The target is a thioesterase domain-containing protein from an Alphaproteobacteria bacterium, and the binder is a minibinder of 75 residues.

Target sequence: MSDSPEIPEGFAPIEKPSSFGQLLGPVYEREDDDGSFVRAIMVEEKHTNLGGVVHGGVLMSFVDVIMGTTSYRHAGRSGASIRIVSDFVAPARIGDWLEGRGEVVKATRSVVFARGLLTVEGRTILTATGNYKLRGEPRSDR

Starting binder sequence: GPDGSGPRGELFPFELNGKEVEVFIPSNDAAALQAKRQQLEQALADPNLTDDERDFYEDSLAMVEIAQAELAAAQ

Folding the sequences together gives this model.
């Protein structure tokens, strides 16, 4: 039938990925009923070290994308990461559907405090917190 | 502290007047967190703060509040 990897229902490739997002991707997204999102990648050889385990740098990059997107959706403007701290809990491997979720812990006028979670089939792969310094003017109410 | 090091905590970078300033936020010490919170709340009561100073103190206070909530959840 199809030669494409099986993509879970509700996911579609993100539109207009950045150059880094293309390198990391394809990145998929599902938007849930409560307005939250899940992003995911299908783990391929390009994401892995010599043993078929995902590079820690890939996990860090992906969770930064997750928390940065969470920040942007909350604040309506871009932000730069100023601190990211992660715990590597378990490996991810070729063929894994690696899902990422973020949440806003707190926000000020200038910083979004976020946390991120990467999972495979409900198992925790990586947890992170990140702080994102917002750029530009706060959104007007117009 | 009693383990041979100073108070436990981490340095968090925040921006003040276009420059990075590291703020020490205690961890796992409710009294130290409350004292830091009160210091920041007092700073925020100053009517002469610039916008940058207010943002800096609010960012620092938000981190203290997160640390307080984390400590309370661990109890």
């Amino acid at each position: 039938m199809s030669d494409s990897p099986e993509i879970p229902e509700g996911f579609a490739p993100i539109e207009k990925p950045s150059s880094f997002g293309q390198l990391l991707g394809p990145v998929y997204e599902r938007e849930d009923d409560d307005g939250s999102f899940v992003r995911a990648i299908m783990v391929e050889e390009k994401h892995t070290n010599l043993g078929g385990v995902v590079h820690g740098g890939v996990l860090m990059s992906f969770v930064d994308v997750i928390m940065g997107t969470t920040s942007y959706r909350h604040a309506g403007r871009s932000g730069a990461s100023i601190r990211i701290v992660s715990d590597f809990v378990a490996p991810a491997r070729i063929g894994d559907w690696l899902e990422g979720r973020g949440e806003v812990v707190k926000a000020t006028r200038s910083v979004v405090f976020a946390r991120g979670l990467l999972t495979v089939e409900g198992r925790t792969i990586l947890t992170a917190t990140g702080n994102y310094k917002l750029r530009g003017e706060p959104r007007s109410d117009r | 502290g009693p383990d041979g090091s100073g108070p436990r905590g981490e340095l968090f970078p925040f921006e003040l007047n276009g420059k990075e300033v590291e703020v020490f936020i205690p961890s796992n010490d409710a009294a130290a967190l409350q004292a830091k919170r009160q210091q920041l709340e007092q700073a925020l009561a100053d009517p002469n703060l610039t916008d940058d100073e207010r943002d800096f103190y609010e960012d620092s206070l938000a981190m203290v509040e997160i640390a307080q909530a984390e400590l309370a959840a661990a109890q």

No binding was measured in a laboratory: the structures come from a prediction model, and each change in binding was judged by that model's own score for the interface.

Trial 1 made the substitution F12Y in the binder's first strand, and the new design is predicted to improve binding over the starting design. Phe12 had lain against Arg83, a residue on one of the target's strands, and Tyr12 kept that contact. The two side chains differ only by a hydroxyl group, so the aromatic ring was retained while its edge became polar. A likely reason for the gain is that a polar edge is more at home beside a charged arginine, although the list of contacts did not change. F12Y was carried forward, and the design containing it became the running best.

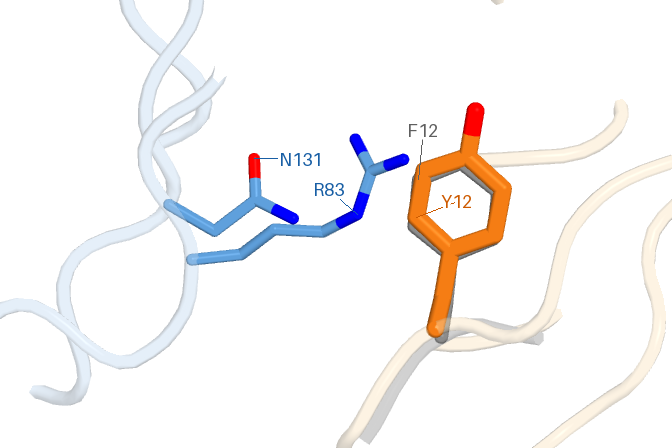
F12Y in close-up, with the old side chain in gray, the new one in orange, and the target's Arg83 and Asn131 in blue. These views use one predicted model apiece and draw its polar contacts as dashes; the description keeps to bonds found in a majority of the models.

Trial 2 made the substitution D51E in the binder's second helix, and predicted binding stayed about where it was. In the running best, Asp51 only grazed Arg109, a residue in a target loop. Glu51 carries the same negative charge on a side chain one carbon longer, and it formed a salt bridge with that arginine. The extra ion pair brought no visible benefit, perhaps because it sits where the charges are largely exposed to water. The running best was kept, with Asp51 in place.

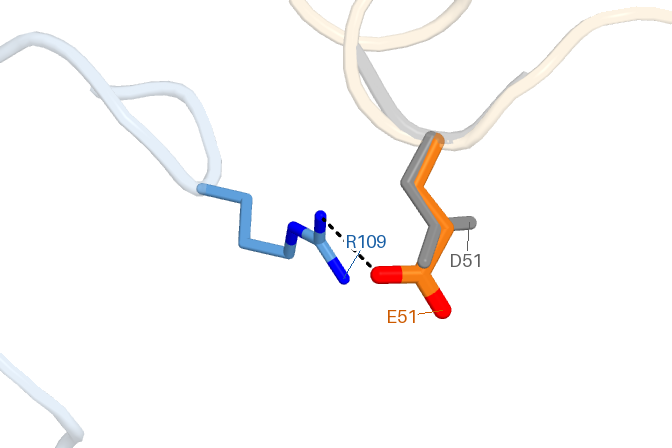
D51E in close-up, with the target's Arg109.

Trial 3 made the substitution F14Y, two residues along the first strand from Tyr12, and the variant is a poorer predicted binder than the running best, by a plain margin. Phe14 had packed against the target's Phe113, one aromatic ring against another. Tyr14 lost that packing and made only slight contact with Ile82, Ser110, Val111 and Lys133. Nearby, the binder's Glu15 lost both its packing and its salt bridge with Lys133, while Asp55 gained packing on Arg109. The added hydroxyl was probably unwelcome in a greasy contact, the reverse of what was seen at position 12. Phe14 stayed.

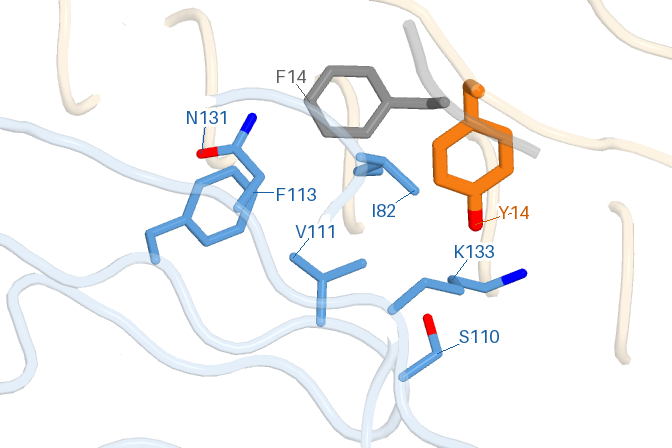
F14Y in close-up, with the target's Ile82, Ser110, Val111, Phe113, Asn131 and Lys133.

Trial 4 made the substitution E10Q, near the start of the first strand, and it is predicted to impair binding severely. Glu10 had formed a salt bridge with the target's Arg83. Glutamine is almost the same size and still polar, but it has no charge, and Gln10 did little more than brush against the arginine. Since the shape hardly changed, the lost charge is the likeliest cause. The running best kept Glu10.

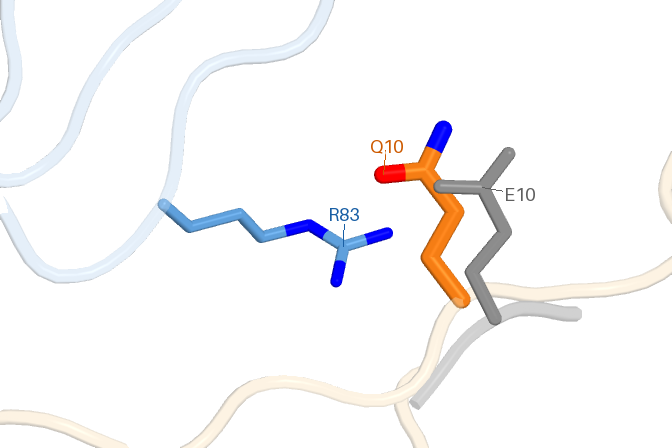
E10Q in close-up, with the target's Arg83.

Trial 5 combined two substitutions, Y12I/I25V, and the double variant is far inferior to the running best by the score. At position 12, the tyrosine had packed on Arg83; Ile12 touched Arg83 and Asn131 only lightly. At position 25, in the second strand, neither the old isoleucine nor the new valine had a steady contact with the target. The contacts therefore point towards position 12, where a flat aromatic ring may suit the arginine better than a branched aliphatic chain. The two changes were made together, however, so the loss cannot be assigned with certainty. Neither was carried forward.

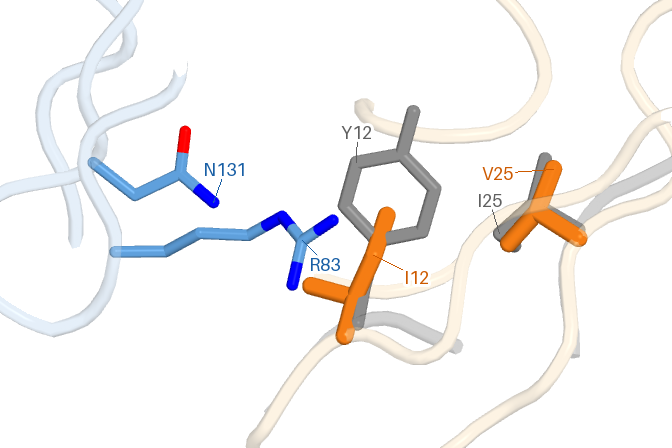
Y12I/I25V in close-up, with the target's Arg83 and Asn131.

Trial 6 also paired two substitutions, D55W/I66E, both in the second helix, and the result is expected to be a much weaker binder. Asp55 had formed a salt bridge with Arg109 and packed on Ser110. Ile66 had packed on Val105, Lys106 and Phe113, all on target strands. With both residues replaced, the model offered no placement of the binder that could be trusted, so new contacts cannot be read. One change removed a negative charge facing an arginine, and the other put a charge into a largely nonpolar contact; either might have done the damage, and this trial does not separate them. Asp55 and Ile66 were both retained.

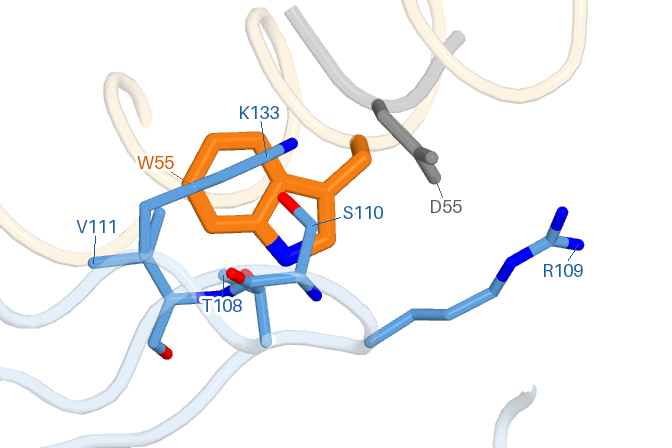
D55W in close-up, with the variant laid onto the earlier design's pose and the target's Thr108, Arg109, Ser110, Val111 and Lys133 shown.

Trial 7 made the substitution D59N in the second helix, and predicted binding is far weaker than in the running best. This is a puzzling result if only position 59 is considered. Asp59 had hydrogen-bonded to Thr108 and Ser110 and packed on Val111; Asn59 did all of this and packed on Thr108 as well. Elsewhere, Asp55 gained packing on Arg109 and Glu58 gained packing on Thr108, but Pro13 lost its packing on Arg83 and Glu15 its packing on Lys133. Asparagine matches aspartate in size but not in charge, so the missing negative charge, on a target surface rich in lysine and arginine, is a reasonable suspect. Asp59 stayed.

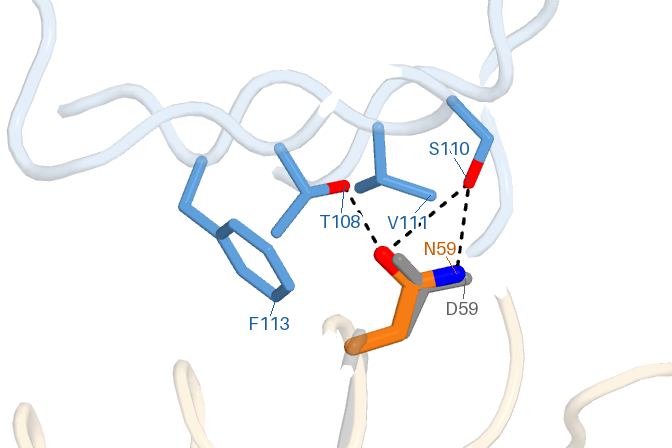
D59N in close-up, with the target's Thr108, Ser110, Val111 and Phe113.

Trial 8 made the substitutions D59N/S60T, and this pair too is predicted to impair binding by a large margin. Asn59 again kept the hydrogen bonds to Thr108 and Ser110 and the packing on Val111. Residue 60 had no steady contact with the target either as serine or as threonine. There were gains elsewhere: a hydrogen bond from the backbone of Asp51 to Arg109, packing of Asp55 on Arg109, and a salt bridge between Glu70 and Arg115. Against these, Pro13 lost its packing on Arg83, Phe14 on Phe113, and Glu15 on Lys133. D59N alone had already been costly, so it probably accounts for much of the loss, while the effect of S60T remains unknown. The running best was unchanged.

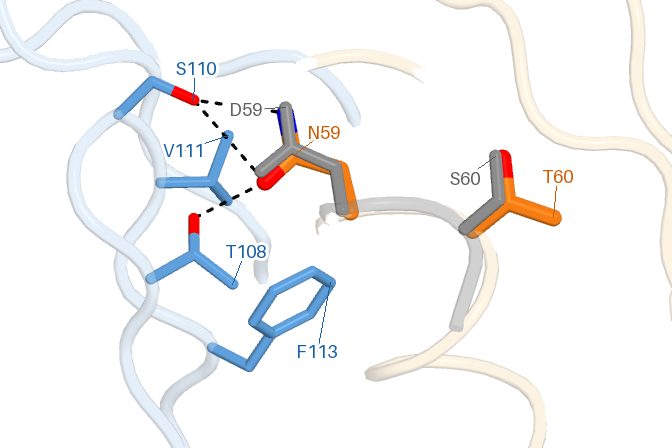
D59N/S60T in close-up, with the target's Thr108, Ser110, Val111 and Phe113.

Trial 9 made the substitutions E22L/S60N, one in the second strand and one in the second helix, and the new design is a better predicted binder than the running best. Neither position had a steady contact with the target before or after the change. The contacts therefore do not explain the gain, which may come from within the binder itself. Nor can it be said which of the two was responsible. Both were carried forward, so the running best now held Tyr12, Leu22 and Asn60.

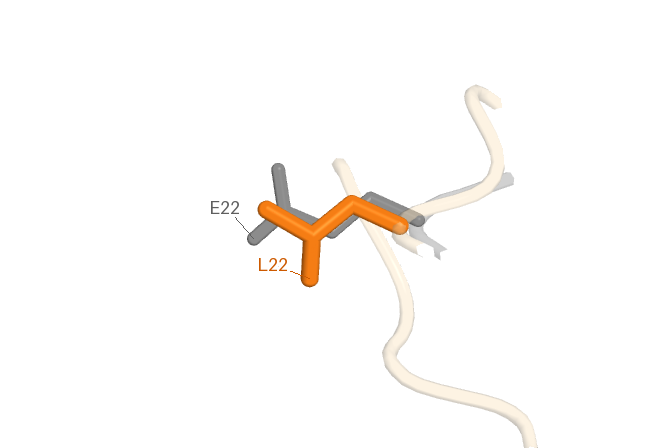
E22L in close-up, with no target residue close enough to be drawn.

Trial 10 made the substitution E70L towards the end of the second helix, and the variant is expected to be a much weaker binder. Glu70 had made only glancing contact with the target's Arg115, and Leu70 made no steady contact at all. A further change appeared at a distance: Glu15 lost the salt bridge it had with Arg135, a target loop residue, in the running best. Replacing a negative charge with a greasy side chain near an arginine is unfavorable in principle, but so slight a contact hardly accounts for so large a drop. Glu70 was kept.

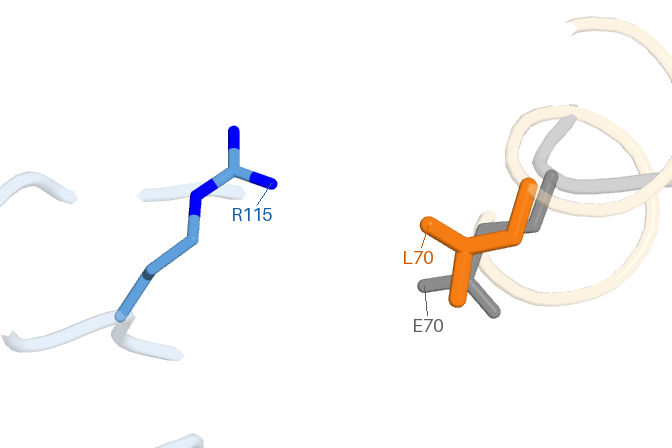
E70L in close-up, with the target's Arg115.

Trial 11 made the substitution D51E again, this time in the updated running best, and the score again barely moved. Asp51 had touched Arg109 lightly, and Glu51 once more formed a salt bridge with it. The repeat supports the earlier reading: at this site either acidic residue is tolerated, and the longer one gains nothing noticeable in predicted binding. Asp51 remained in the running best.

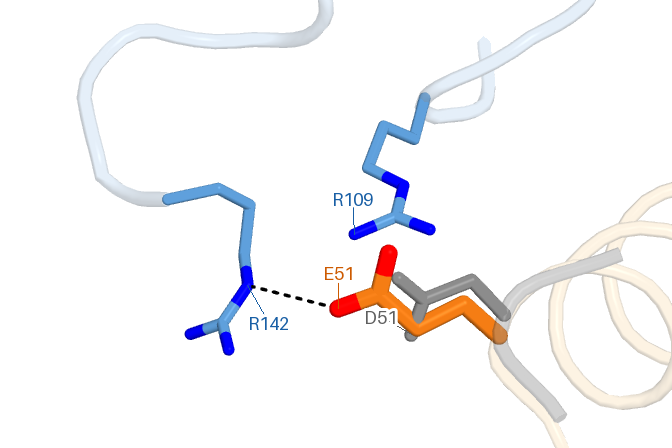
D51E in close-up in the updated design, with the target's Arg109 and Arg142.

Trial 12 made the substitution P13A in the first strand, between Tyr12 and Phe14, and the design is inferior to the running best by a plain margin. Pro13 had packed on Arg83, whereas Ala13 made only a faint contact with Ile82. Glu65 gained packing on Lys106, but Glu15 lost its salt bridge with Arg135 and Asp55 its packing on Ser110. Alanine is smaller than proline and offers less surface to lie against the arginine, which may explain part of the loss. Pro13 stayed.

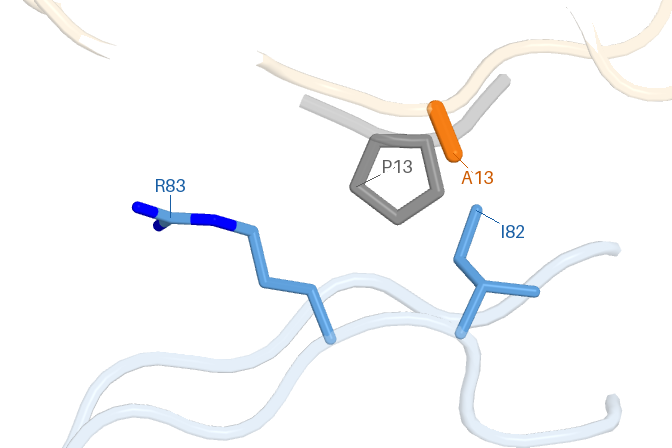
P13A in close-up, with the target's Ile82 and Arg83.

Trial 13 made the substitution S5D in the loop near the binder's first residues, and predicted binding was essentially unchanged. Neither Ser5 nor Asp5 had a steady contact with the target. A new negative charge out of reach of the interface would be expected to matter little, and that is what the model returned. Ser5 was retained.

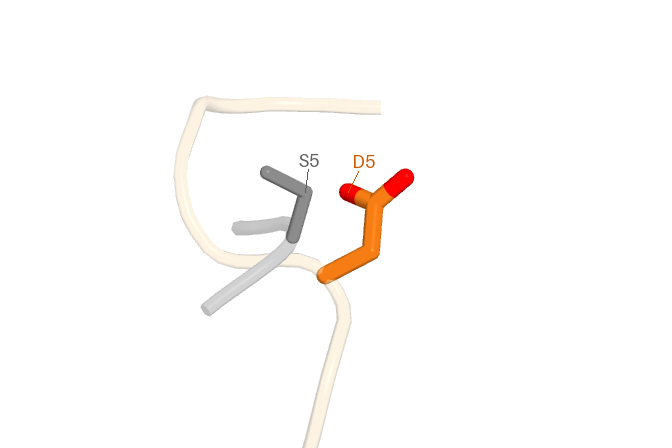
S5D in close-up, with no target residue close enough to be drawn.

Trial 14 made the substitution A62N in the second helix, and it is predicted to impair binding severely. Ala62 had packed on the target's Lys106 and Phe113. With asparagine there, the model no longer gave a reliable pose, so the new side chain's contacts are unknown. Asparagine is both larger and more polar than alanine, and a spot against a phenylalanine probably has little use for either property. Ala62 was kept.

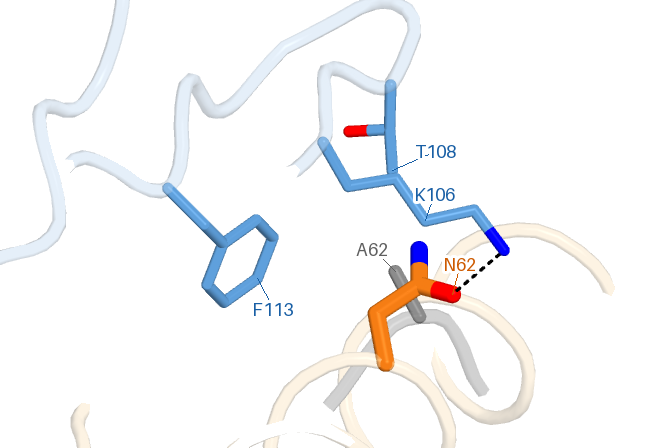
A62N in close-up, with the target's Lys106, Thr108 and Phe113.

Trial 15 made the substitutions E10H/A62G, and the double variant is a far poorer predicted binder than the running best. Glu10 had its salt bridge with Arg83, and Ala62 its packing on Lys106 and Phe113. Once again no dependable pose emerged. Histidine cannot supply the negative charge that Glu10 offered to the arginine, and E10Q had already shown a heavy cost for losing it. Glycine, for its part, has no side chain to pack. The share of each in the loss is not known, and both original residues stayed.

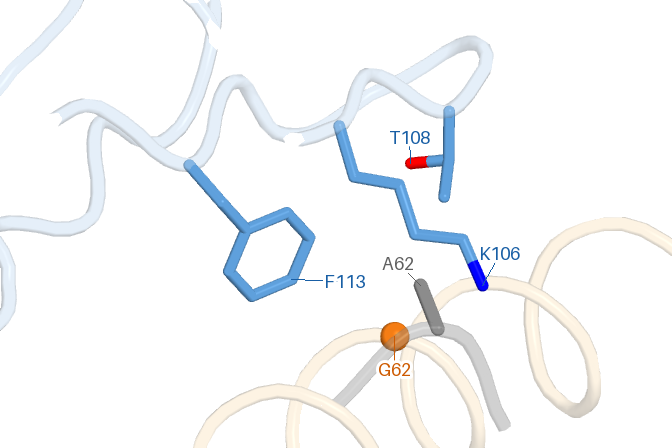
A62G in close-up, with the target's Lys106, Thr108 and Phe113.

Trial 16 made the substitution E20T in the second strand, and the new design is superior to the running best by the score. Residue 20 had no steady contact with the target as glutamate, and none as threonine. The interface contacts thus give no reason for the gain. Threonine, with its branched side chain, is generally well suited to strands, so a steadier binder is one possibility. E20T was carried forward, joining F12Y, E22L and S60N in the running best.

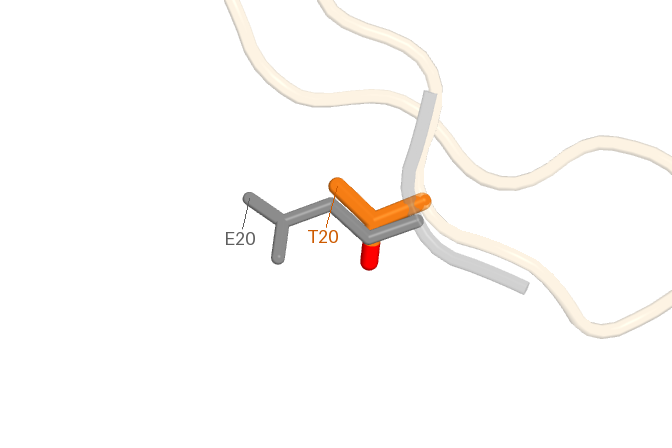
E20T in close-up, with no target residue close enough to be drawn.

Trial 17 made the substitution A62K, and predicted binding is far weaker. The alanine's packing on Lys106 and Phe113 was replaced by a long, positively charged side chain, and the model could not place the binder with any confidence. Size and charge both count against lysine here, since one of the neighbors is itself a lysine. Ala62 stayed.

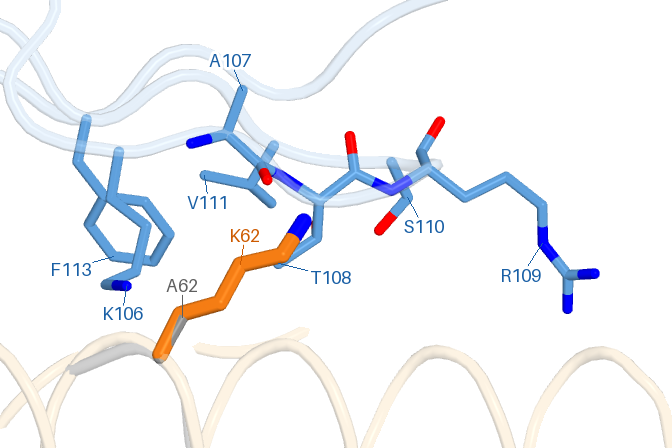
A62K in close-up, with the variant laid onto the earlier design's pose and the target's Lys106, Ala107, Thr108, Arg109, Ser110, Val111 and Phe113 shown.

Trial 18 made the substitutions L11F/D59E, and together they are expected to give a much weaker binder. Leu11 had touched Arg83 lightly, while Phe11 had no steady contact with the target. Glu59 kept the hydrogen bond to Ser110 and the packing on Val111, and gained a salt bridge with Lys133, but it lost the hydrogen bond to Thr108. Elsewhere, Glu65 gained packing on Lys106 and Phe14 lost its packing on Phe113. Glutamate preserves the charge that asparagine lacked, so charge alone did not secure a good result; the extra length may be a poor fit, though L11F could equally be to blame. Neither substitution was carried forward.

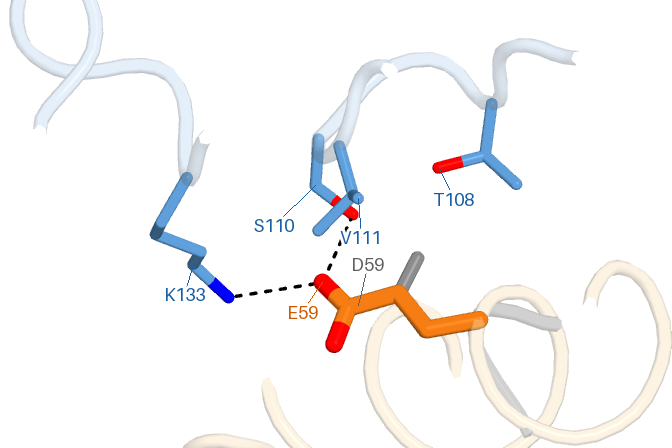
D59E in close-up, with the target's Thr108, Ser110, Val111 and Lys133.

Trial 19 made the substitutions E15P/A62E, and this design is far inferior to the running best by the score. Glu15 had packed on Lys133 and formed a salt bridge with Arg135, neither of which proline's uncharged side chain can replace in full. Ala62 had packed on Lys106 and Phe113. No trustworthy pose was obtained. Glutamate at position 62 could in principle attract Lys106, yet it is also large and charged beside Phe113, which may outweigh that. The two effects cannot be separated, and both original residues stayed.

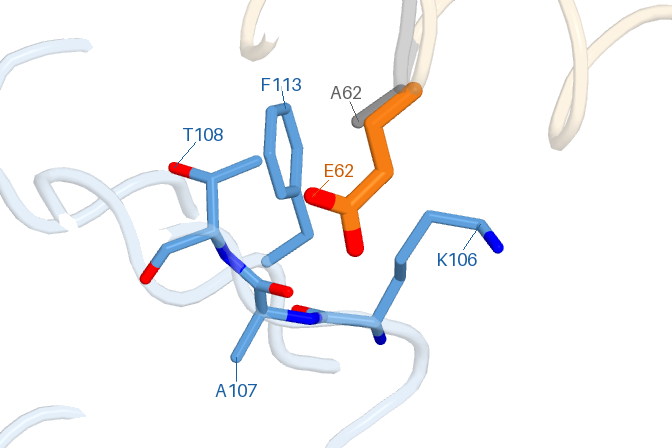
A62E in close-up, with the variant laid onto the earlier design's pose and the target's Lys106, Ala107, Thr108 and Phe113 shown.

The best design overall is therefore the one reached in trial 16, which carries F12Y, E20T, E22L and S60N. It is predicted to bind far better than the starting design.

Sequence of the best design: GPDGSGPRGELYPFELNGKTVLVFIPSNDAAALQAKRQQLEQALADPNLTDDERDFYEDNLAMVEIAQAELAAAQ

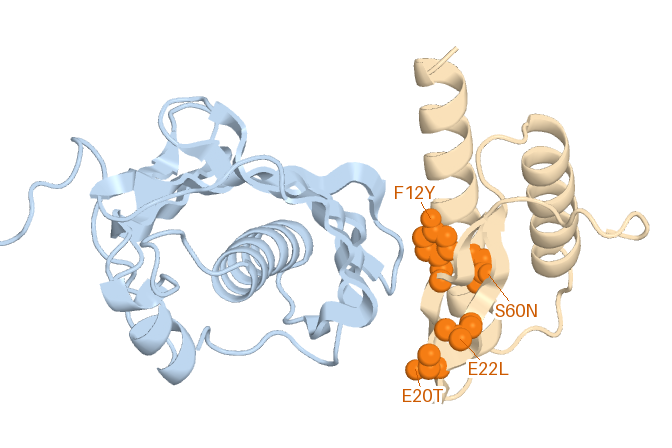
The whole complex of the best design, with the target in pale blue, the binder in pale orange, and the side chains that differ from the starting design as orange spheres.

Taken together, the predictions favor a binder that meets this target with negative charge around a small nonpolar center. The target's surface offers several positive residues, and the binder answers them with acids: Glu10 to Arg83, Glu15 to Lys133 and Arg135, Asp55 to Arg109, and Glu65 to Lys106. The case is firmest for Glu10, where removing the charge alone was very costly. It is less certain for Glu15 and Asp55, which were replaced only alongside other residues, and Glu65 was never varied. Asp59 also looks important: asparagine was a poor substitute on its own, and glutamate fared badly in company with L11F. Position 51 is more forgiving, accepting aspartate or glutamate alike.

The nonpolar center lies around the target's Phe113. There Phe14 is favored over tyrosine, and position 62 calls for alanine: asparagine and lysine each failed alone, and glycine and glutamate failed in combinations. Ile66 and Met63 pack there too, though Ile66 was changed only together with Asp55 and Met63 not at all. Beside Arg83, the predictions favor an aromatic residue at position 12, tyrosine above phenylalanine, and proline rather than alanine at position 13.

What to avoid, then, is neutralizing the acids that face arginine and lysine, adding polarity at position 14, or placing bulk or charge at position 62. Positions away from the interface also deserve attention, since E20T and the pair E22L/S60N improved the predictions without touching the target, for reasons the contacts do not reveal.